# A nanobody against a Carboxydocella DUF4911 protein

A phenylalanine lies among the hydrophobic residues near the C-terminus of the target, a DUF4911 domain-containing protein from Carboxydocella.

Target: MAKRYRGQGGVSTVRPGGHPEEVFLKIKIAPGCIRYLKNILEGYEHLAFMVPLNGREGIVALHTTSSLKNNLIAVLENLPFPVVFLYD

Starting nanobody: QVQLQESGGGLVQAGGSLRLSCAASGTSISLYTVGWYRQAPGKERELVAGINTKGGTVYADSVKSRFTISRDNAKNTVYLQMNSLKPEDTAVYYCAAVRPYDLNRQYWGQGTQVTVSS

The two are predicted to dock like this:
Amino acid sequence: MAKRYRGQGGVSTVRPGGHPEEVFLKIKIAPGCIRYLKNILEGYEHLAFMVPLNGREGIVALHTTSSLKNNLIAVLENLPFPVVFLYD
Amino acid sequence: QVQLQESGGGLVQAGGSLRLSCAASGTSISLYTVGWYRQAPGKERELVAGINTKGGTVYADSVKSRFTISRDNAKNTVYLQMNSLKPEDTAVYYCAAVRPYDLNRQYWGQGTQVTVSS
């Protein structure tokens, strides 16, 4: 595990040696919605931390915990703009 | 057991159109986020278009306005309508499906070749 972790579905990745339960989701949205999503997530104290993977294409990683993963997905599915979960 | 079968690929002249189909069996495709991906020789696989369980869509910038993803739940099929094709659209096209709450499990079709001649 020499690089950032990744899972087969982008979820349930466990890093060896220290921080079990940390997971991430990879998603695509319209690039113009990245700032809007960031602001929304900041309103949900500690739900997720966003890292752009390809801002030009609207591809971002959302880092969360296994205990908050389903809450994060529910928030993402109820946003006022399309979110598509990516794989691999 | 979920299986995806792509069809509709082939050889087409630049400026032409093709419609790719991704037929699902063993499940209802309405439960899934579905993406069309492509991989050209020597290039990384890239997402071309995606459709979520609520019908929301996203597109790669390179295909925006030319390609349309859609889902017909009655036929258990997802489509990619490709218009104004360019030689740079030449690739193997794959559909992939994943459920939002089970993102560790994905299903992929075998791929269908699209070749656009100039």

Nothing here is measured: structures and outcomes are all computed. Numbering is sequential along each chain, with no antibody scheme. Replacements are always in the nanobody, and each mutant is compared with the parent sequence, the best design so far.

## Around target F85

Problem: Is L103F in CDR3 predicted to raise, lower or preserve binding?

Solution: It lowers it sharply. L103 rests against target L25 and F85, whereas the mutant has no reliable pose. A rigid ring may fit this spot poorly.

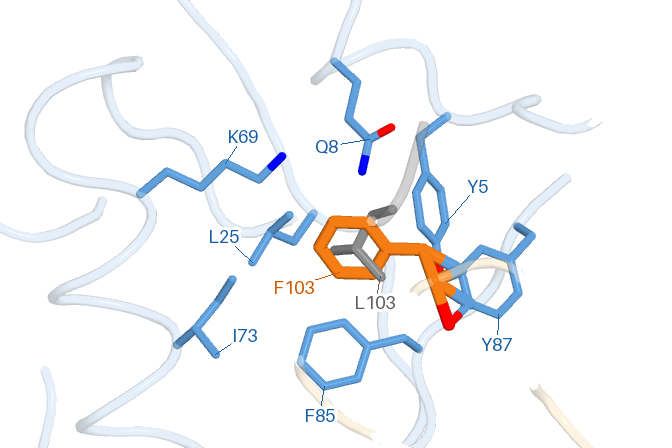
L103F near target L25 and F85, with the old side chain gray, the new one orange and target residues blue. Throughout, dashed lines are the polar contacts of just the one model drawn; only those that persist from model to model count as bonds in the text.

Problem: Is Y59F/L103Y/R105K a predicted upgrade?

Solution: No, it's a downgrade, again with uncertain placement. In the parent, CDR2's Y59 grazes target K28 and CDR3's R105 has no steady partner. Another ring at 103 is a suspect, but the three effects cannot be separated.

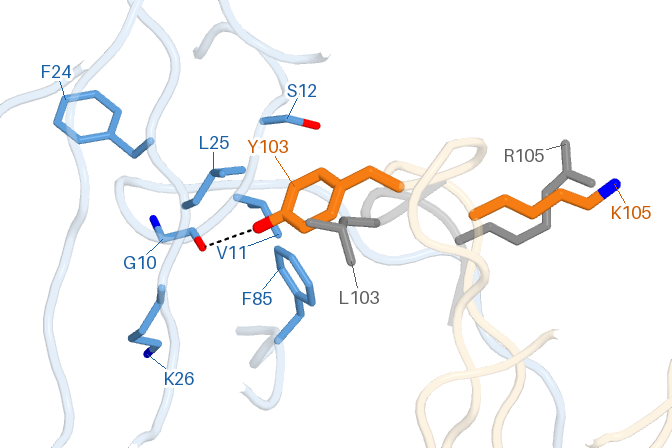
L103Y/R105K with target V11, L25 and F85.

Problem: Does T33S in CDR1 improve predicted binding?

Solution: Yes, and it joins the parent sequence. Threonine leans on target V84, while serine packs against F85 and hydrogen-bonds to its backbone. Shedding a methyl may let the hydroxyl approach. The binder's Y101 also gains a backbone hydrogen bond to target K69, and W108 meets target Y87.

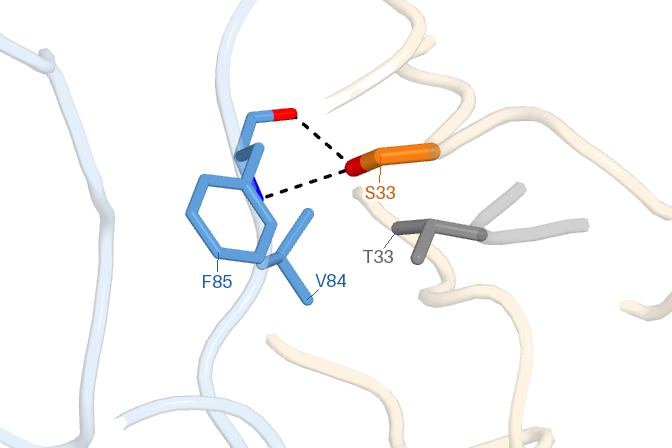
T33S beside target V84 and F85.

Problem: How does A97W in CDR3 affect predicted binding?

Solution: It roughly preserves it, and the parent stays. Neither residue steadily touches the target, so the added bulk apparently has nothing to grip.

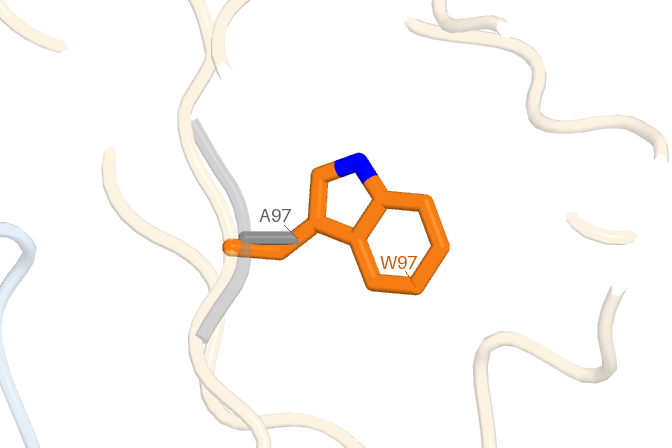
A97W, with no target residue close enough to draw.

Problem: Is N52M in CDR2 an upgrade in modelled binding?

Solution: No, it's a major downgrade, with no dependable pose. N52 hydrogen-bonds to the backbone of target V83 and packs against V84. Methionine lacks the amide that probably secures this contact.

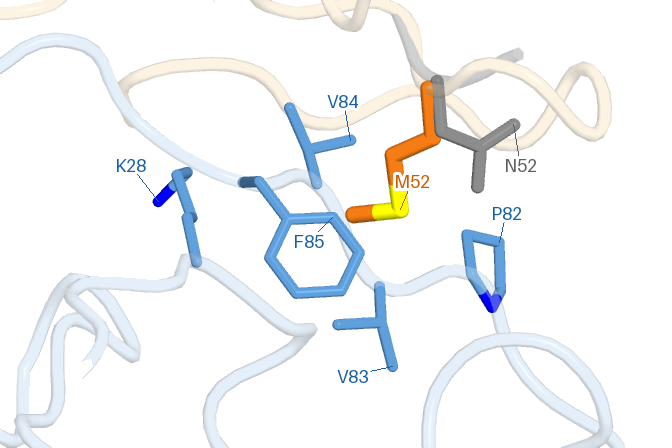
N52M overlaid on the parent's pose, near target V83 and V84.

## The margins of CDR1 and CDR2

Problem: Does T53S in CDR2 improve computed binding?

Solution: Yes, and it is carried forward. Both residues only brush target E77, so the contacts do not explain the gain.

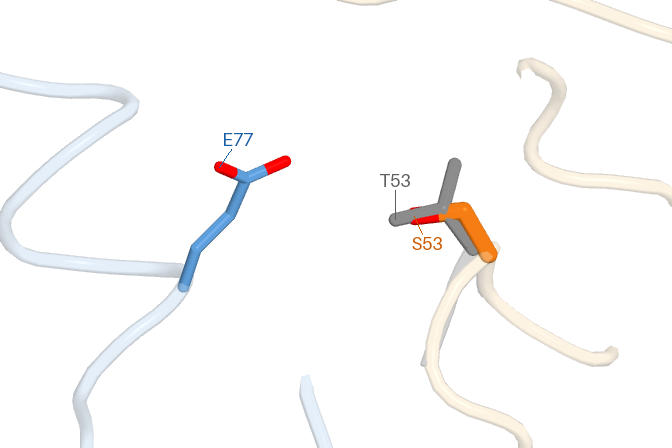
T53S near target E77.

Problem: Does L31S in CDR1 raise, lower or preserve predicted binding?

Solution: It raises it, and the parent now carries L31S/T33S/T53S. Neither residue holds a target contact, so any benefit is presumably indirect, perhaps through loop shape.

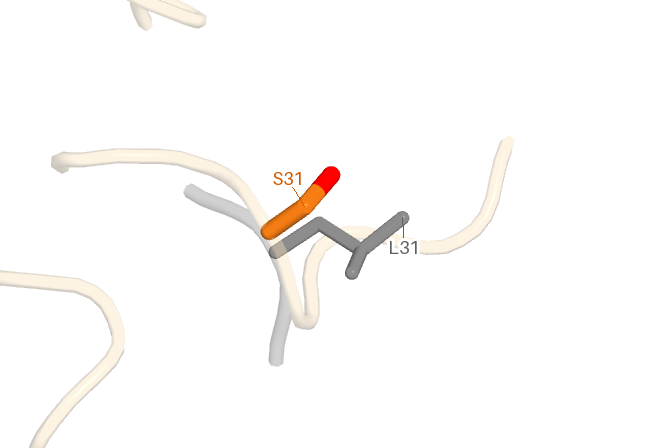
L31S, with no target residue within drawing range.

## The target helix and the wider interface

Problem: Is Y101T in CDR3 a predicted upgrade?

Solution: No, it's a downgrade. Y101 lies against target N70, I73 and E77, hydrogen-bonds to E77 and binds K69 through its backbone. Threonine, probably too short to span this helix, keeps only the K69 bond. The pose shifts: binder V58 gains target I29, but Y37 and A96 lose target Y87.

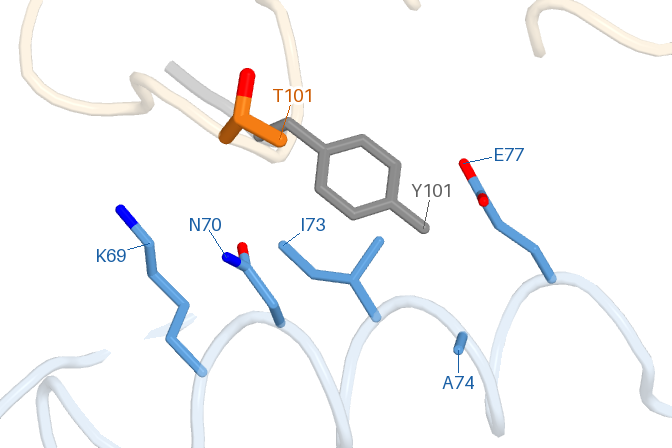
Y101T facing target K69, N70, I73 and E77.

Problem: Does S53T/V98I/Y101R improve predicted binding?

Solution: No, it makes it worse. Arginine keeps target K69 and I73 and forms a salt bridge with E77, but loses N70. CDR3 residue 98 trades target L86 for F85, and restoring T53 undoes an earlier gain. The salt bridge does not rescue the combination, though no single replacement can be blamed.

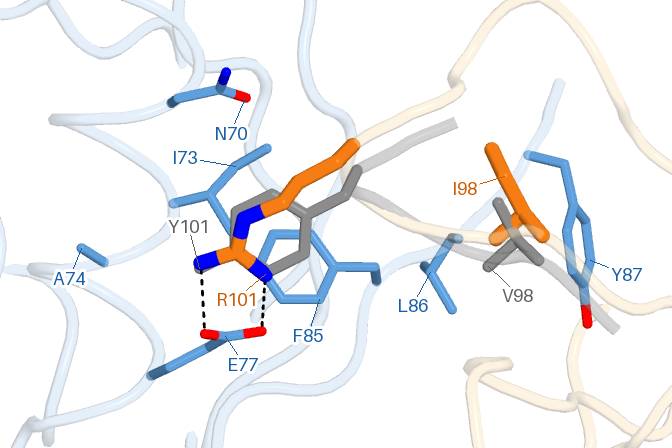
V98I/Y101R with target I73, E77, F85 and L86.

Problem: What does G50W/V58W/Q106M do to modelled binding?

Solution: It lowers it greatly, leaving no credible pose. In the parent's CDR2, G50 skims target V84 and V58 packs against K28 and V84. CDR3's Q106 bonds to the target's G10 backbone and touches V11 and Y87. Two tryptophans could crowd V84, and losing the amide may add to the cost.

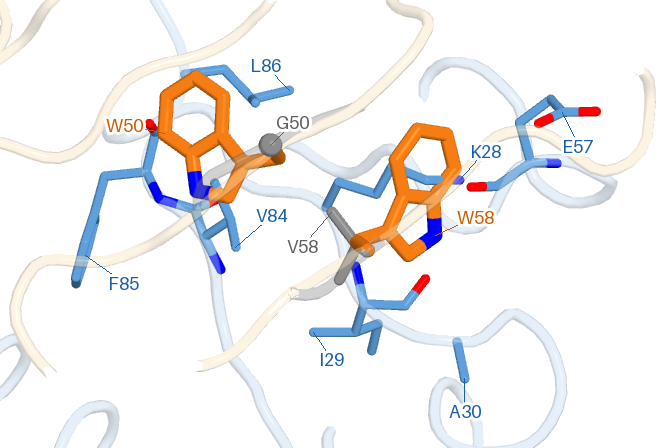
G50W/V58W overlaid on the parent's pose, near target K28 and V84.

Problem: Is Y101V an upgrade in predicted binding?

Solution: No, it's a steep downgrade. Like threonine, valine retains only the backbone bond to target K69, with the same gain at I29 and losses at Y87. Hydrophobicity without reach seems insufficient.

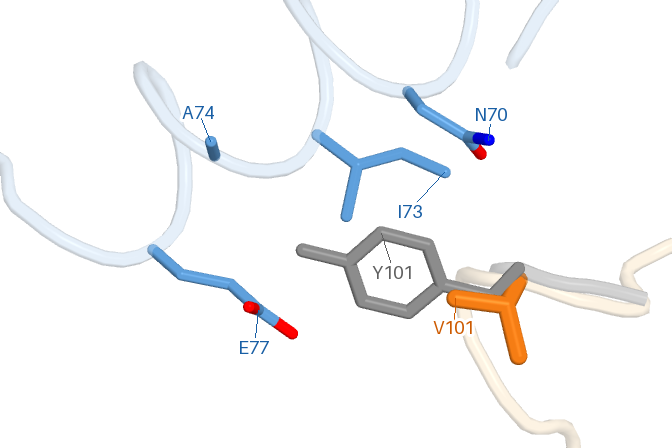
Y101V facing target N70, I73 and E77.

Problem: Does T57Y/P100I/Y107D improve computed binding?

Solution: No, it makes it far worse, and the pose becomes uncertain. CDR2's T57 and CDR3's Y107 only graze target P82 and Y87, respectively, while P100 packs against I73 and F85. Losing proline's constraint on CDR3 is a plausible cause, untested alone.

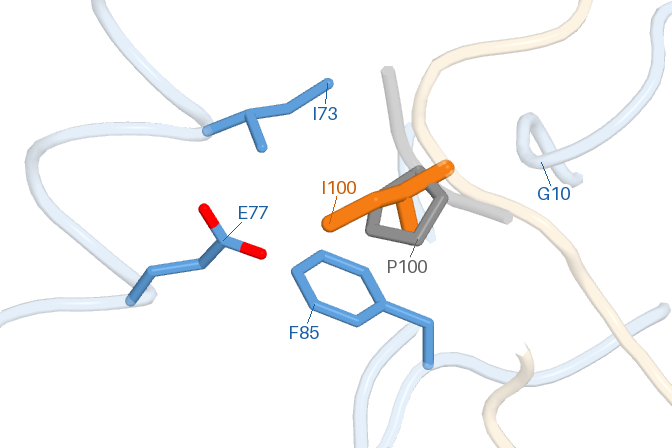
P100I near target I73 and F85.

Problem: Does Y101M raise, lower or preserve predicted binding?

Solution: It lowers it substantially. Methionine still reaches target N70 and I73 but loses K69 and E77, while binder Y37 and A96 again release Y87. A flexible chain seems a poor substitute for the flat ring.

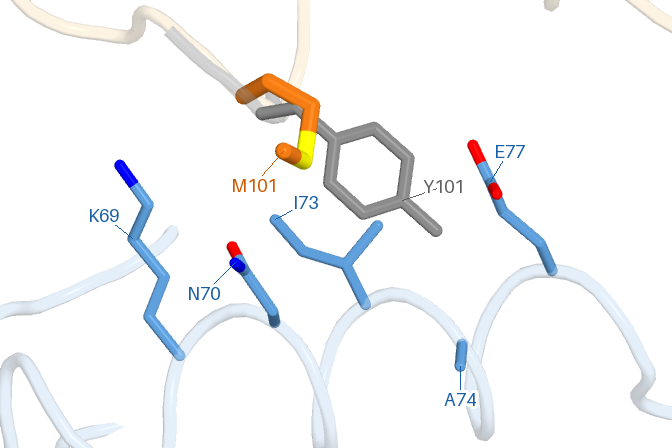
Y101M along target N70, I73 and E77.

Problem: Is S33D a predicted upgrade?

Solution: No, it's a severe downgrade, with no trustworthy pose. S33 packs against target F85 and bonds to its backbone. Aspartate likely brings a poorly solvated charge into a spot where even threonine does less well than serine.

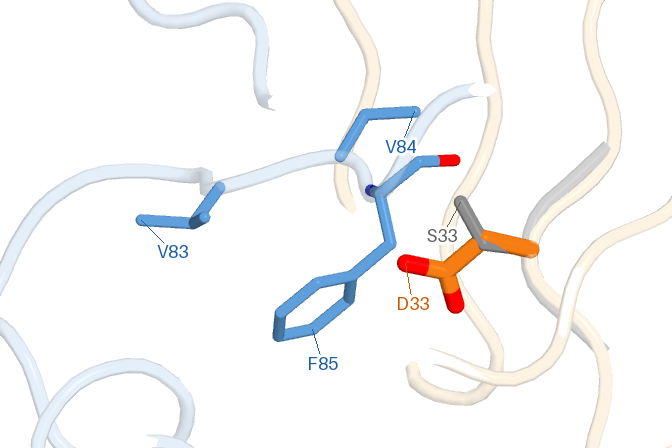
S33D overlaid on the parent's pose, beside target V84 and F85.

Problem: Does Y101W improve modelled binding?

Solution: No, it makes it much worse. Tryptophan merely skims target K69, N70, I73 and E77, and the gain at I29 and losses at Y87 recur. Aromaticity alone is not enough, which suggests that tyrosine's particular shape matters.

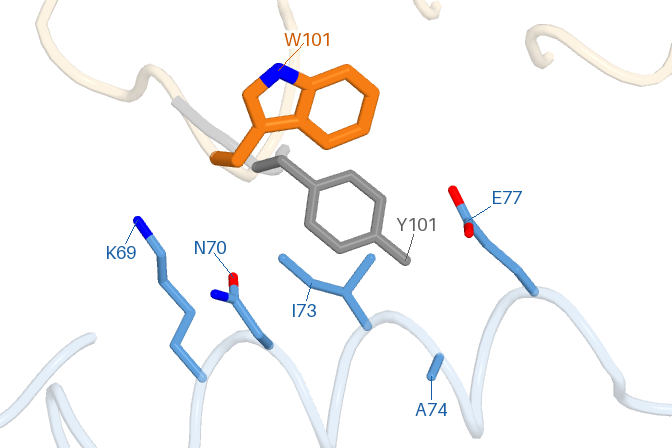
Y101W beside target K69, N70, I73 and E77.

## The later part of CDR3 and the edge of CDR2

Problem: Which way does Q106I move predicted binding?

Solution: It lowers it sharply. Isoleucine keeps target Y87 but loses V11 and the hydrogen bond to G10. Binder A96, V98 and Y101 also lose contacts with target Y87, L86 and K69, respectively, so glutamine may help seat the whole loop.

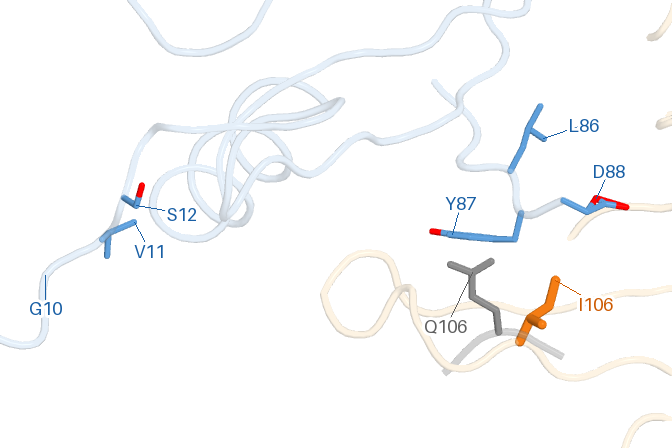
Q106I among target G10, V11 and Y87.

Problem: Is T57I/L103T/Y107P a predicted upgrade?

Solution: Yes, it's an upgrade, and all three are kept. Positions 57 and 107 still only brush target P82 and Y87. L103 packs against target L25 and K69 in the parent, whereas threonine just grazes K69. The pose shifts, giving Q106 a backbone hydrogen bond to target Y87, while Y101 gives up its K69 bond and E77 contacts. CDR3 may settle differently, but no one replacement can take the credit.

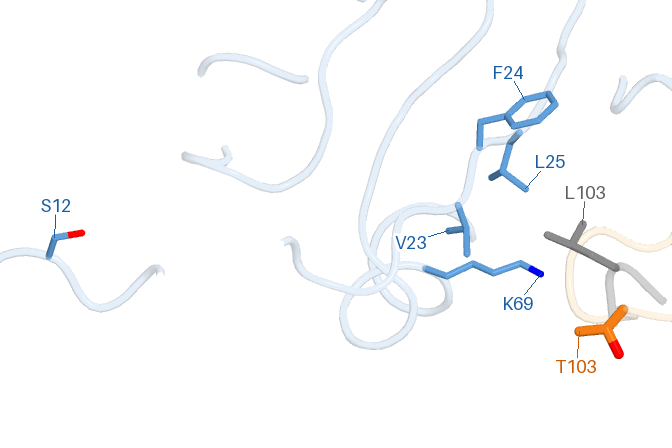
L103T near target L25 and K69.

## What the target asks of a binder

The best design carries L31S/T33S/T53S/T57I/L103T/Y107P. Its modelled interface is confident, and its predicted binding is far better than that of the starting nanobody.

Final nanobody: QVQLQESGGGLVQAGGSLRLSCAASGTSISSYSVGWYRQAPGKERELVAGINSKGGIVYADSVKSRFTISRDNAKNTVYLQMNSLKPEDTAVYYCAAVRPYDTNRQPWGQGTQVTVSS

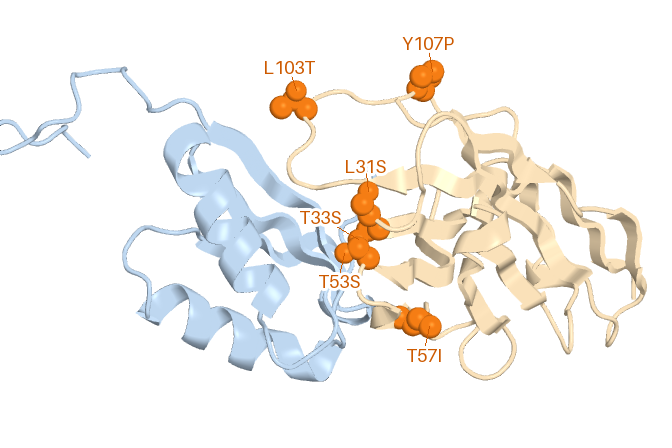
The final complex, with the target pale blue, the binder pale orange and the changed side chains as orange spheres.

The predictions favor a binder that hydrogen-bonds along the backbone of target V83 to Y87 while covering the side chains. That calls for a small, neutral hydroxyl at binder position 33 for F85, an amide at 52 for V83, and Y37 for Y87. Binder A96, V98, R105 and W108 also pack around Y87, while L47 and V58 cover target K28, L86 and V84.

On the target helix, they favor tyrosine at 101 over every alternative tried. It lies against N70 and I73, with P100 bridging I73 and F85, and its bond to E77 appears dispensable. Glutamine is preferred to isoleucine at 106, and serine does better than the original residues at 31 and 53 for reasons the contacts leave open.

The predictions argue against a negative charge at 33, methionine at 52, an aromatic ring at 103 and, less certainly, added bulk at 50 and 58 or the loss of P100.